# A nanobody against a SnoaL-like domain

The surface this nanobody covers belongs to a SnoaL-like domain-containing protein from Actinomycetes. It is made of strands and neighbouring loops, where charged side chains lie among small hydrophobic patches.

Target sequence: MTVEDLTLLRYYAAVDANDYTAALALVSPDIEFSIVLPDRTIRGSDRDGISDYLNGRGEANRRHTPLRTGRDGDLEFVYGAVIENDTVTTGHFLAAARIDTDGRLAGYQVVFEPQPVLLPKETDGE

Starting nanobody: EVQLVESGGGVVQPGGSLRLSCVASRILFSGYTMAWYRQTPGNQRDWLATILADGSTYYADSVKGRFTVSRDNAKNTVYLQMNSLRPEDTALYYCRDSVYDYWGQGTLVTVSS

Backbone model:
């Protein structure tokens, strides 16, 4: 299984494409989740909560660019950059998700922070 | 709830200058990335400039060298200094919070002789 095969990465690709139908297809109906932003935490215990979050944000030119990934059993991990307008890194996210036997996100935690930047700057390839 | 209020728009001659302000309330402003956009009728909003929490700035090519974004965290305010204005800069100008995707109501800039 490759990095492209992580469910979290497919979820973010769908979110970044503003294809929320595809994104929600990767989410368990009974997902438990926490989304931590600089001064607000959004929590829920079903897929409708994820749907409300995604639809409440509206469309944006935003990408979740993975920088480091990992898997340990049914847990997936992603540390990545949030890129807006093709060029602006607005901050970084750290996500973990438990994948159920149907291949869906059943537990999901993400933290977004504008700072600190954990990895050295890339001089090329950004 | 977060509110973003733009001001400073108006009518100006080509070649003139304006400074727009955006005041944010009910957020920890110093930790936020703030951006300016503009929109003409029937078109999508165009990104113009972004200022990060650490003060780093980024600009769209169409305004680079003419527009300057800055912030005053003590006043919860982000500014857009617009110089060498052209008729094509006529638009409704918005500020935006890139963390929570809040938008202001906009301030109108008209550049005409």
């Amino acid at each position: 299984m490759t990095v492209e095969d992580l469910t979290l990465l497919r979820y973010y690709a769908a979110v970044d494409a503003n294809d929320y139908t595809a994104a929600l297809a990767l989410v368990s109906p009974d997902i438990e989740f926490s989304i931590v932003l600089p001064d607000r935490t959004i929590r829920g215990s079903d897929r409708d909560g994820i749907s409300d979050y995604l639809n409440g944000r509206g469309e944006a030119n935003r990408r979740h660019t993975p920088l480091r990934t990992g898997r340990d059993g049914d847990l997936e991990f992603v540390y990545g950059a949030v890129i807006e307008n093709d060029t602006v890194t607005t901050g970084h996210f750290l996500a973990a998700a438990r994948i159920d036997t149907d291949g869906r996100l059943a537990g999901y935690q993400v933290v977004f922070e504008p700072q600190p930047v954990l990895l050295p700057k890339e001089t090329d390839g950004e | 709830e977060v509110q973003l209020v733009e001001s400073g728009g108006g009518v100006v001659q080509p070649g003139g200058s304006l400074r727009l302000s955006c005041v944010a309330s009910r957020i920890l402003f110093s930790g936020y990335t703030m951006a300016w956009y503009r929109q003409t009728p029937g078109n999508q909003r165009d990104w113009l400039a972004t200022i990060l929490a650490d003060g780093s700035t980024y600009y769209a090519d169409s305004v680079k060298g003419r527009f300057t974004v800055s912030r005053d965290n003590a006043k919860n305010t982000v500014y857009l200094q617009m110089n060498s204005l052209r008729p094509e800069d006529t638009a409704l100008y918005y500020c935006r919070d890139s963390v929570y995707d809040y938008w202001g109501q906009g301030t109108l800039v008209t550049v005409s002789s």

Every structure here is a model, and every verdict on binding is a prediction drawn from that model rather than a measurement. Residues are numbered sequentially along each chain, not by an antibody scheme.

At the start, the binder's CDR1 loop meets the target's Asp39 and Thr90, while CDR2 and the framework lie against the target's Asn85 and Val88. CDR3 reaches both the target's stretch from Leu37 to Arg40 and its charged cluster of Arg57, Arg62 and Glu84. Each variant is made from the best design so far and compared with it.

## The CDR3 and CDR2 contacts

What happens when the binder's Tyr100 is changed to Phe? This CDR3 tyrosine packs against the target's Leu37, Asp39 and Arg40, and hydrogen bonds to Asp39, including its backbone. The variant is predicted to bind worse. The model cannot place it with confidence, so there are no new contacts to read. Since Phe lacks only the hydroxyl, that group probably matters.

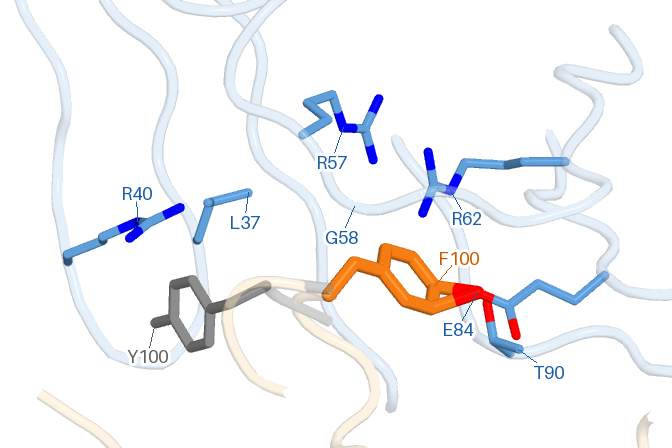
Tyr100 to Phe near the target's Leu37, Arg40 and Arg57, with the old side chain gray, the new one orange and target residues blue. Each close-up shows one of several predicted models, with close polar atoms joined by dashes; the discussion ignores those that don't recur across predictions.

How does the binder respond to Tyr58 to Lys, in CDR2? The tyrosine rests on the target's Val88. This variant is less likely to bind, by the model, and its position on the target is also uncertain. A flexible, charged chain is plausibly a poor substitute for a ring over a hydrophobic valine.

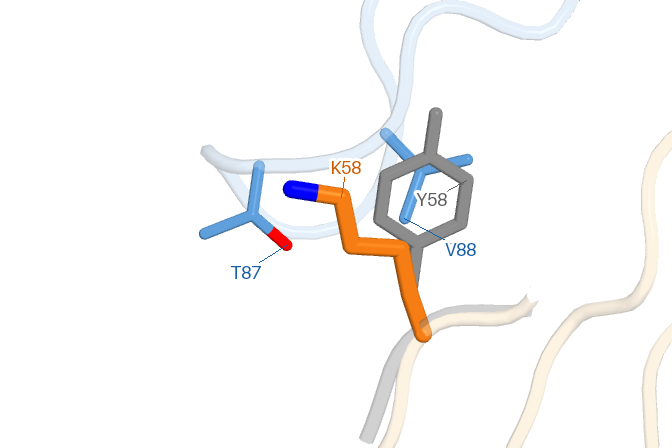
Tyr58 to Lys beside the target's Thr87 and Val88.

What about two CDR3 swaps together, Ser98 to Thr and Tyr100 to Phe? The serine hydrogen bonds to the target's Glu84, and the tyrosine lies along its Leu37, Asp39 and Arg40. The pair scores below the starting design, with no reliable binding geometry. Phe100 already fares poorly alone, so we cannot judge Thr98 itself. The starting design stays in place.

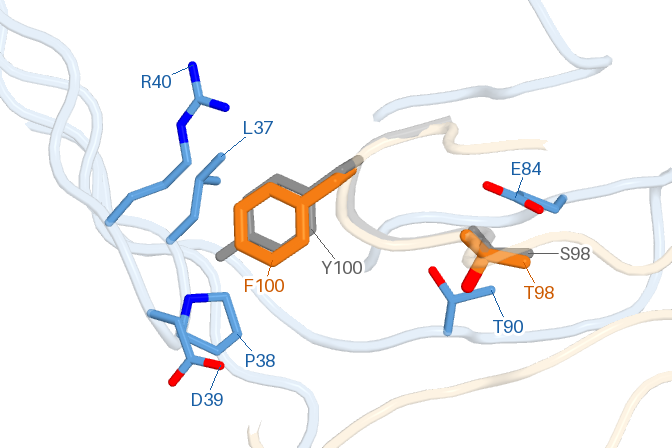
Ser98 to Thr and Tyr100 to Phe, with the target's Leu37, Asp39, Arg40 and Glu84.

## CDR1 and the target's Pro38 and Asp39

What does Tyr32 to Phe do in CDR1? The binder's tyrosine both packs on the target's Asp39 and hydrogen bonds to it. The variant is predicted to bind better and becomes the best design so far. Phe32 keeps the packing without the hydrogen bond. Elsewhere, the binder's Asp101 gains contact with the target's Gly58, and its Val99 loses contact with the target's Phe112.

These changes do not clearly explain the gain. Perhaps the hydroxyl does not repay the cost of shedding its water. The same swap has gone opposite ways at two positions, so a modelled hydrogen bond does not by itself show that a group is needed.

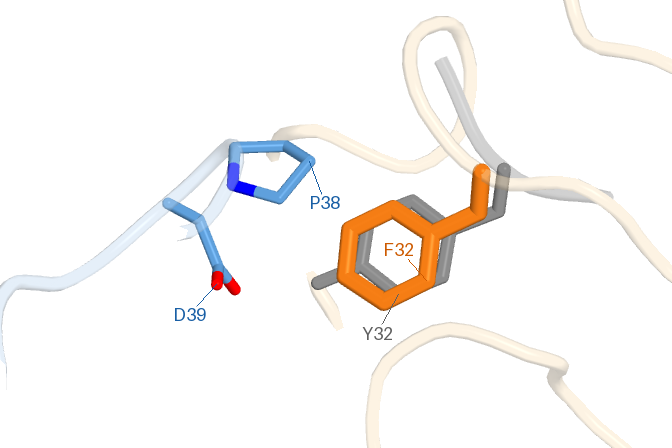
Tyr32 to Phe beside the target's Pro38 and Asp39.

And next door, what comes of Gly31 to Leu? The binder's glycine only grazes the target's Pro38 and Pro114. The swap is predicted to be advantageous and is carried forward. Leu31 packs on the target's Pro38, although the binder's Thr33 loses a hydrogen bond to the backbone of the target's Thr90. Proline offers a nonpolar ring, and covering it with leucine probably buries surface that glycine leaves open.

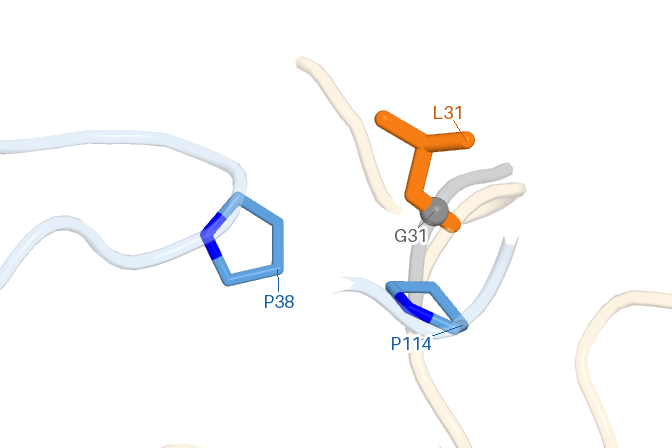
Gly31 to Leu near the target's Pro38 and Pro114.

## The target's Leu37, Phe112 and Thr90

Does Val99 to Ile make a difference? This CDR3 valine packs on the target's Leu37 and Pro38, and its backbone hydrogen bonds to the target's Arg57. Predicted binding is about the same, and the swap is not kept. Ile99 preserves those contacts and also reaches the target's Phe112. The patch seems to have room for another carbon, with little reward for that alone.

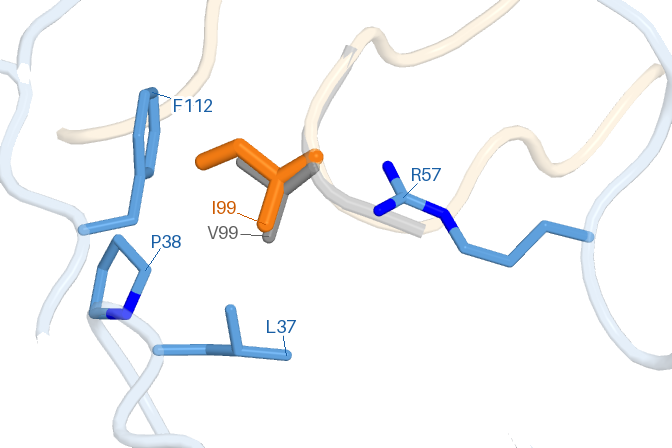
Val99 to Ile among the target's Leu37, Pro38, Arg57 and Phe112.

What if Val99 to Ile comes with Thr33 to Val? The binder's Thr33, in CDR1, packs on the target's Thr90, while its Val99 has the contacts just described. This variant is predicted to bind more tightly, and both swaps join the best design so far. Val33 still packs on the target's Thr90, and Ile99 again reaches its Phe112.

Because Ile99 alone changes little, the gain probably comes from Val33 or from the pairing. Valine has nearly the shape of threonine, with a methyl in place of the hydroxyl, which may suit a position whose remaining role is packing.

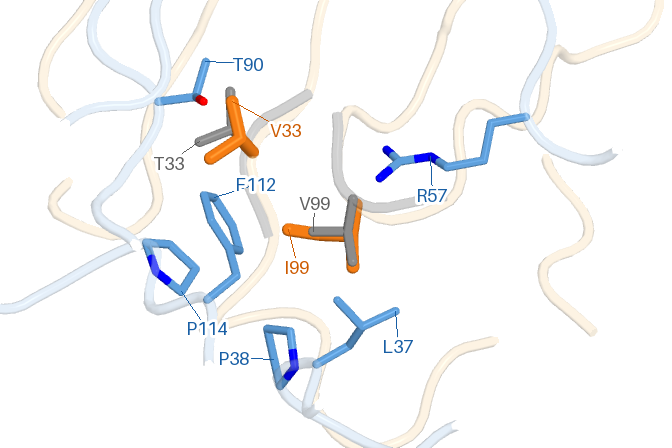
Thr33 to Val and Val99 to Ile, with the target's Leu37, Pro38, Thr90 and Phe112.

## The rings at the target's Val88 and Arg40

How does Tyr58 to His fare? The binder's tyrosine still lies on the target's Val88. The swap is predicted to be tolerated, with no real gain, so tyrosine stays. His58 packs on the same valine, and elsewhere the binder's Glu1 forms a salt bridge with the target's Arg40. A smaller flat ring appears to be enough here.

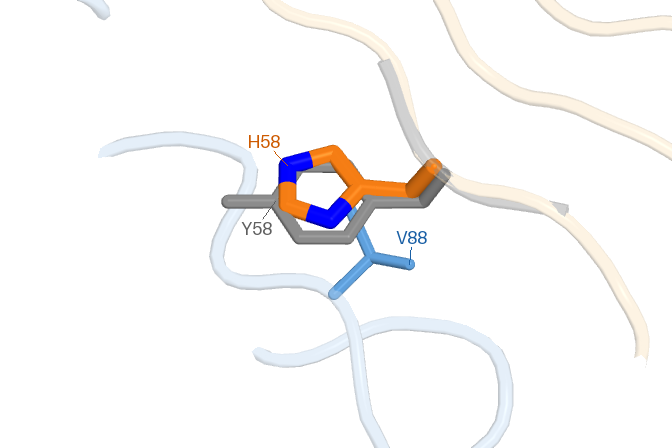
Tyr58 to His at the target's Val88.

What does the binder make of Tyr100 to Trp? Its tyrosine packs on the target's Leu37, Asp39 and Arg40 and hydrogen bonds to Asp39. The variant scores below the best design so far and is set aside. Trp100 keeps the hydrogen bond, packs on Leu37 and Arg40, and reaches the target's Ile42. However, it no longer packs on Asp39, and the binder's Asp101 stops packing on the target's Arg57. The larger ring may sit differently enough to disturb its neighbour.

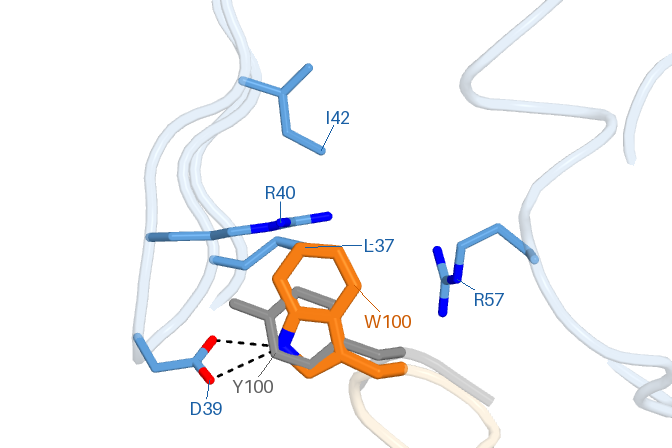
Tyr100 to Trp with the target's Leu37, Asp39, Arg40, Ile42 and Arg57.

Where does Tyr58 to Leu leave the binder? Again the swap replaces the ring lying on the target's Val88. This variant is predicted to bind more weakly and is dropped. Leu58 only brushes the target's Thr87 and Val88. The binder's Ala53 and Asp54 gain contacts with the target's Pro114 and Gln115, respectively, but these evidently do not compensate. Taken with Lys and His, this suggests that a flat ring matters more here than hydrophobicity alone.

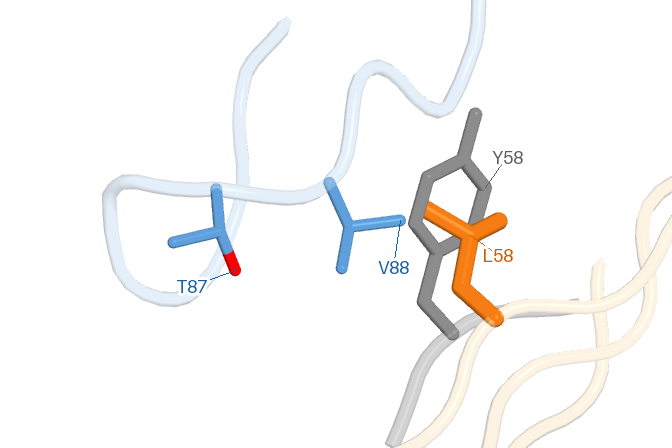
Tyr58 to Leu beside the target's Thr87 and Val88.

## The charged cluster around the target's Arg62 and Glu84

What follows from Arg96 to Lys? This CDR3 arginine forms a salt bridge with the target's Glu84, while lying close to the like charge of the target's Arg62. The variant is more likely to bind, by the model, and becomes the best design so far.

Lys96 keeps the salt bridge, remains near Arg62 and now packs on the target's Ala60. Around it, the binder's Arg45 forms a salt bridge with the target's Glu59, its Trp103 hydrogen bonds to the Glu59 backbone, and its Asp101 makes a backbone-to-backbone hydrogen bond with the target's Gly58. The slimmer lysine probably lets this target loop settle closer.

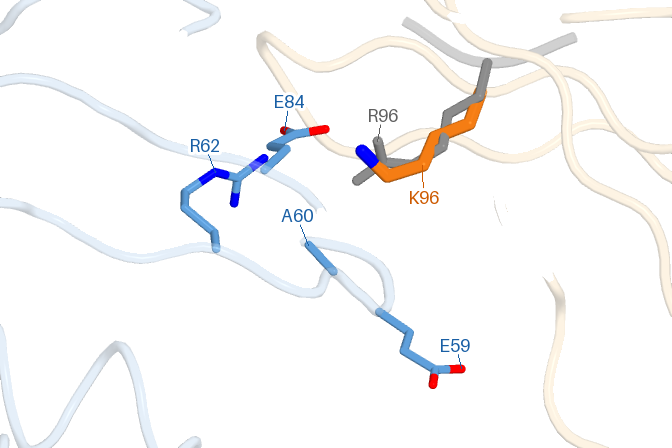
Arg96 to Lys among the target's Glu59, Ala60, Arg62 and Glu84.

How about Asp101 to Glu, which also keeps its charge? The binder's aspartate forms salt bridges with the target's Arg57 and Arg62, packs on its Arg57 and Gly58, and shares that backbone bond with Gly58. It also lies near the target's like-charged Glu84. The swap is predicted to be severely damaging, so aspartate stays.

Glu101 still pairs with Arg62 and packs on the target's Gly58, Ala60 and Arg62, but it loses Arg57 and the backbone bond. The binder's Lys96 also leaves Ala60, and its Ser98 loses a backbone hydrogen bond to Arg62. One extra methylene seems to put the charge where it cannot serve both arginines.

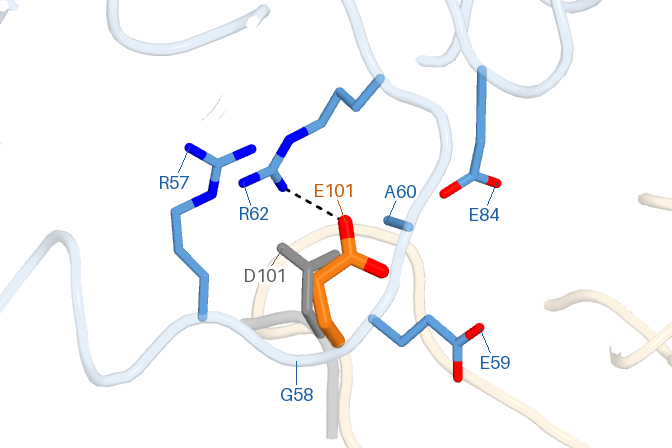
Asp101 to Glu with the target's Arg57, Gly58, Ala60, Arg62 and Glu84.

## CDR3 between the target's Asp39 and Glu84

What is the effect of Tyr100 to Asn? The binder's tyrosine now hydrogen bonds to the target's Asp39 and Arg40, and packs on both and on Leu37. The variant is predicted to bind worse and is not kept. Asn100 makes hydrogen bonds to the same residues but loses the packing. Among other shifts, the binder's Ile99 loses the target's Leu37 and its Lys96 loses the target's Ala60. Polar contacts apparently cannot replace the ring.

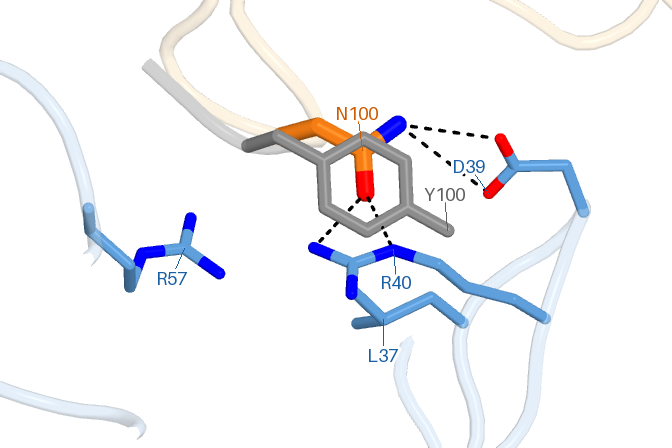
Tyr100 to Asn near the target's Leu37, Asp39 and Arg40.

And Tyr100 to Arg, which sets a positive charge where the ring meets the target's Leu37, Asp39 and Arg40? This variant scores far below the best design so far and is discarded. Arg100 forms a salt bridge with Asp39 but gives up the packing. The salt bridges from the binder's Arg45 to the target's Glu59 and from its Lys96 to the target's Glu84 also disappear. A new charge pair seems poor payment for the ring, especially with the target's positive Arg40 nearby.

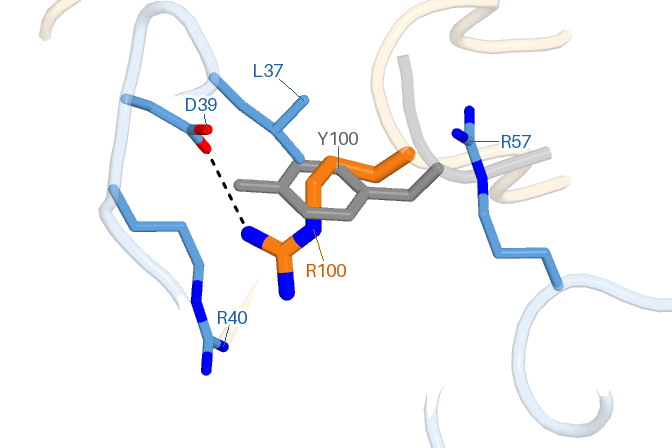
Tyr100 to Arg near the target's Leu37, Asp39, Arg40 and Arg57.

What does Ser98 to Leu bring? The binder's serine hydrogen bonds to the target's Glu84, packs on its Thr90 and makes a backbone hydrogen bond to its Arg62. The variant is less likely to bind, by the model, so serine remains. Leu98 keeps the backbone bond but presses against Glu84 without hydrogen bonding to it. Despite some new contacts elsewhere, the binder's Lys96 and Arg45 both lose their salt bridges. A bulky nonpolar group beside the carboxylate probably upsets this polar network.

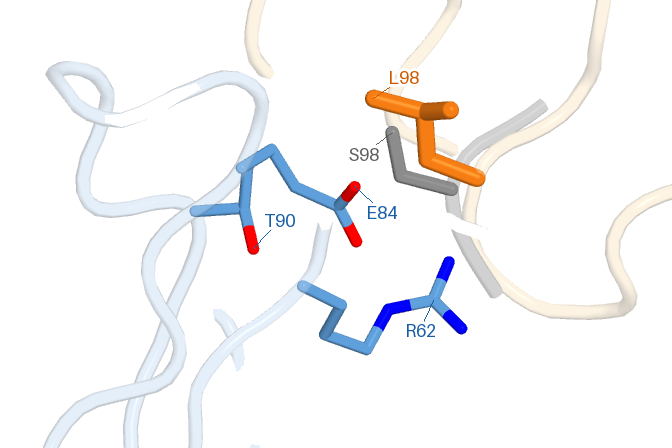
Ser98 to Leu among the target's Arg62, Glu84 and Thr90.

What happens with Tyr100 to Gly, which removes the side chain lying on the target's Leu37, Asp39 and Arg40? Predicted binding is much weaker, and the variant is dropped. Gly100 makes only glancing contact with Arg40. CDR1 rearranges too: the binder's Leu28 and Leu31 lose the target's Asp39 and Pro38, respectively, while its Phe32 picks up Pro38 and its Arg26 pairs with Asp39. The tyrosine may help hold neighbouring contacts in place as well as making its own.

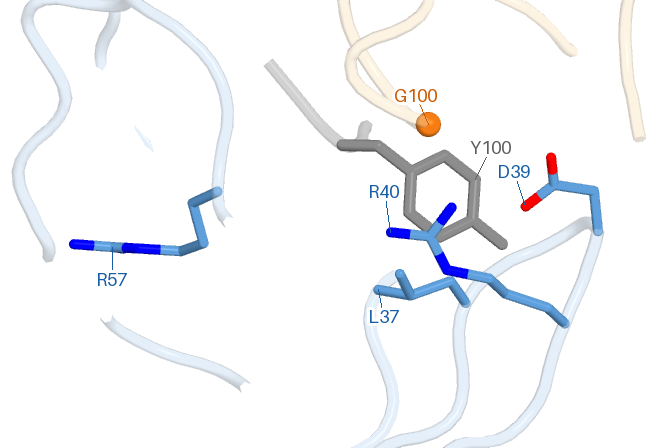
Tyr100 to Gly near the target's Leu37, Asp39 and Arg40.

How do Tyr100 to Glu and Asp101 to Gln act together? The binder's tyrosine covers the target's Leu37, Asp39 and Arg40, and its aspartate bridges the target's Arg57 and Arg62. The pair is predicted to bind far worse and is not kept. Glu100 packs on Arg40 and forms a salt bridge with it, but sits near the like charge of Asp39. Gln101 hydrogen bonds to the target's Glu84 but cannot form the arginine salt bridges. Either swap could be costly, and this variant cannot separate them.

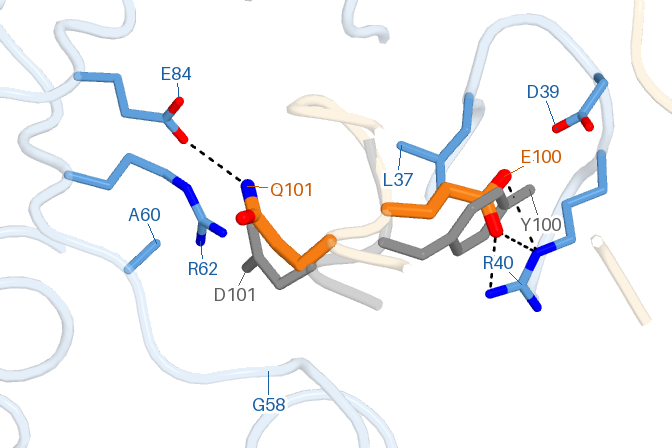
Tyr100 to Glu and Asp101 to Gln, with the target's Asp39, Arg40, Arg62 and Glu84.

What does Tyr100 to Phe do in the present background? The binder's tyrosine has the same packing, along with its hydrogen bonds to the target's Asp39 and Arg40. The variant scores below the best design so far, so tyrosine is retained. This time the contacts can be read: Phe100 packs on the target's Leu37 and Arg40, but loses the hydrogen bonds and the packing on Asp39. The binder's Leu28 gains a backbone hydrogen bond to Asp39, which appears not to make up the loss. Together with Asn100, this suggests that the site needs both ring and hydroxyl.

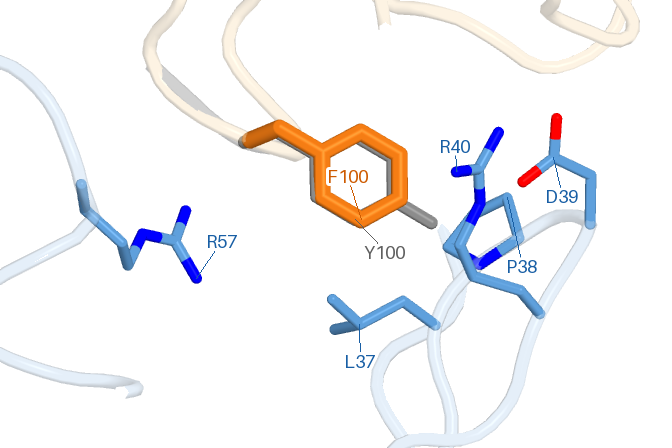
Tyr100 to Phe with the target's Leu37, Pro38, Asp39 and Arg40.

## What this target asks of a binder

The best design overall carries Gly31 to Leu, Tyr32 to Phe, Thr33 to Val, Arg96 to Lys and Val99 to Ile. It is predicted to bind far better than the starting nanobody, and its interface is modelled with confidence.

Final nanobody: EVQLVESGGGVVQPGGSLRLSCVASRILFSLFVMAWYRQTPGNQRDWLATILADGSTYYADSVKGRFTVSRDNAKNTVYLQMNSLRPEDTALYYCKDSIYDYWGQGTLVTVSS

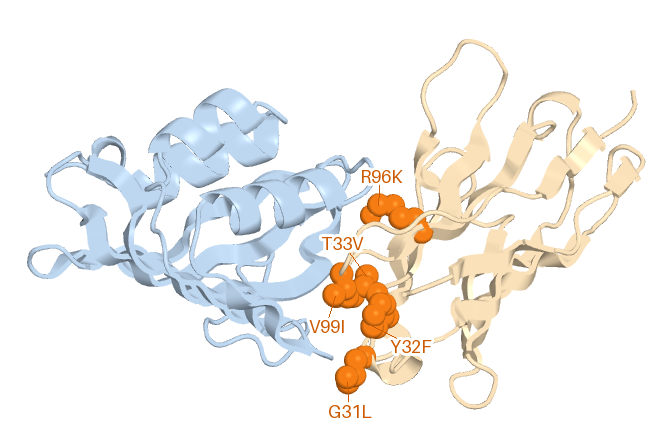
The whole final complex, with the target pale blue, the binder pale orange and the side chains that differ from the start as orange spheres.

In CDR1, the predictions favor nonpolar packing: the binder's Leu31 on the target's Pro38, Phe32 on its Asp39 and Val33 on its Thr90, the last tested only alongside Ile99. Binder position 99 accepts Val or Ile against the target's Leu37 and Pro38. At binder position 58, they favor a flat ring, Tyr or His, over the target's Val88.

In CDR3, they favor precise size and polarity. The binder's Tyr100 supplies both a ring and a hydroxyl to the target's Leu37, Asp39 and Arg40, and no replacement tried matches it. Its short Asp101 spans the target's Arg57 and Arg62, while its Lys96 and small, polar Ser98 engage the target's Glu84.

The predictions argue against replacing the binder's Tyr100, lengthening its Asp101, putting a bulky nonpolar group at position 98, or exchanging the ring at position 58 for Lys or Leu.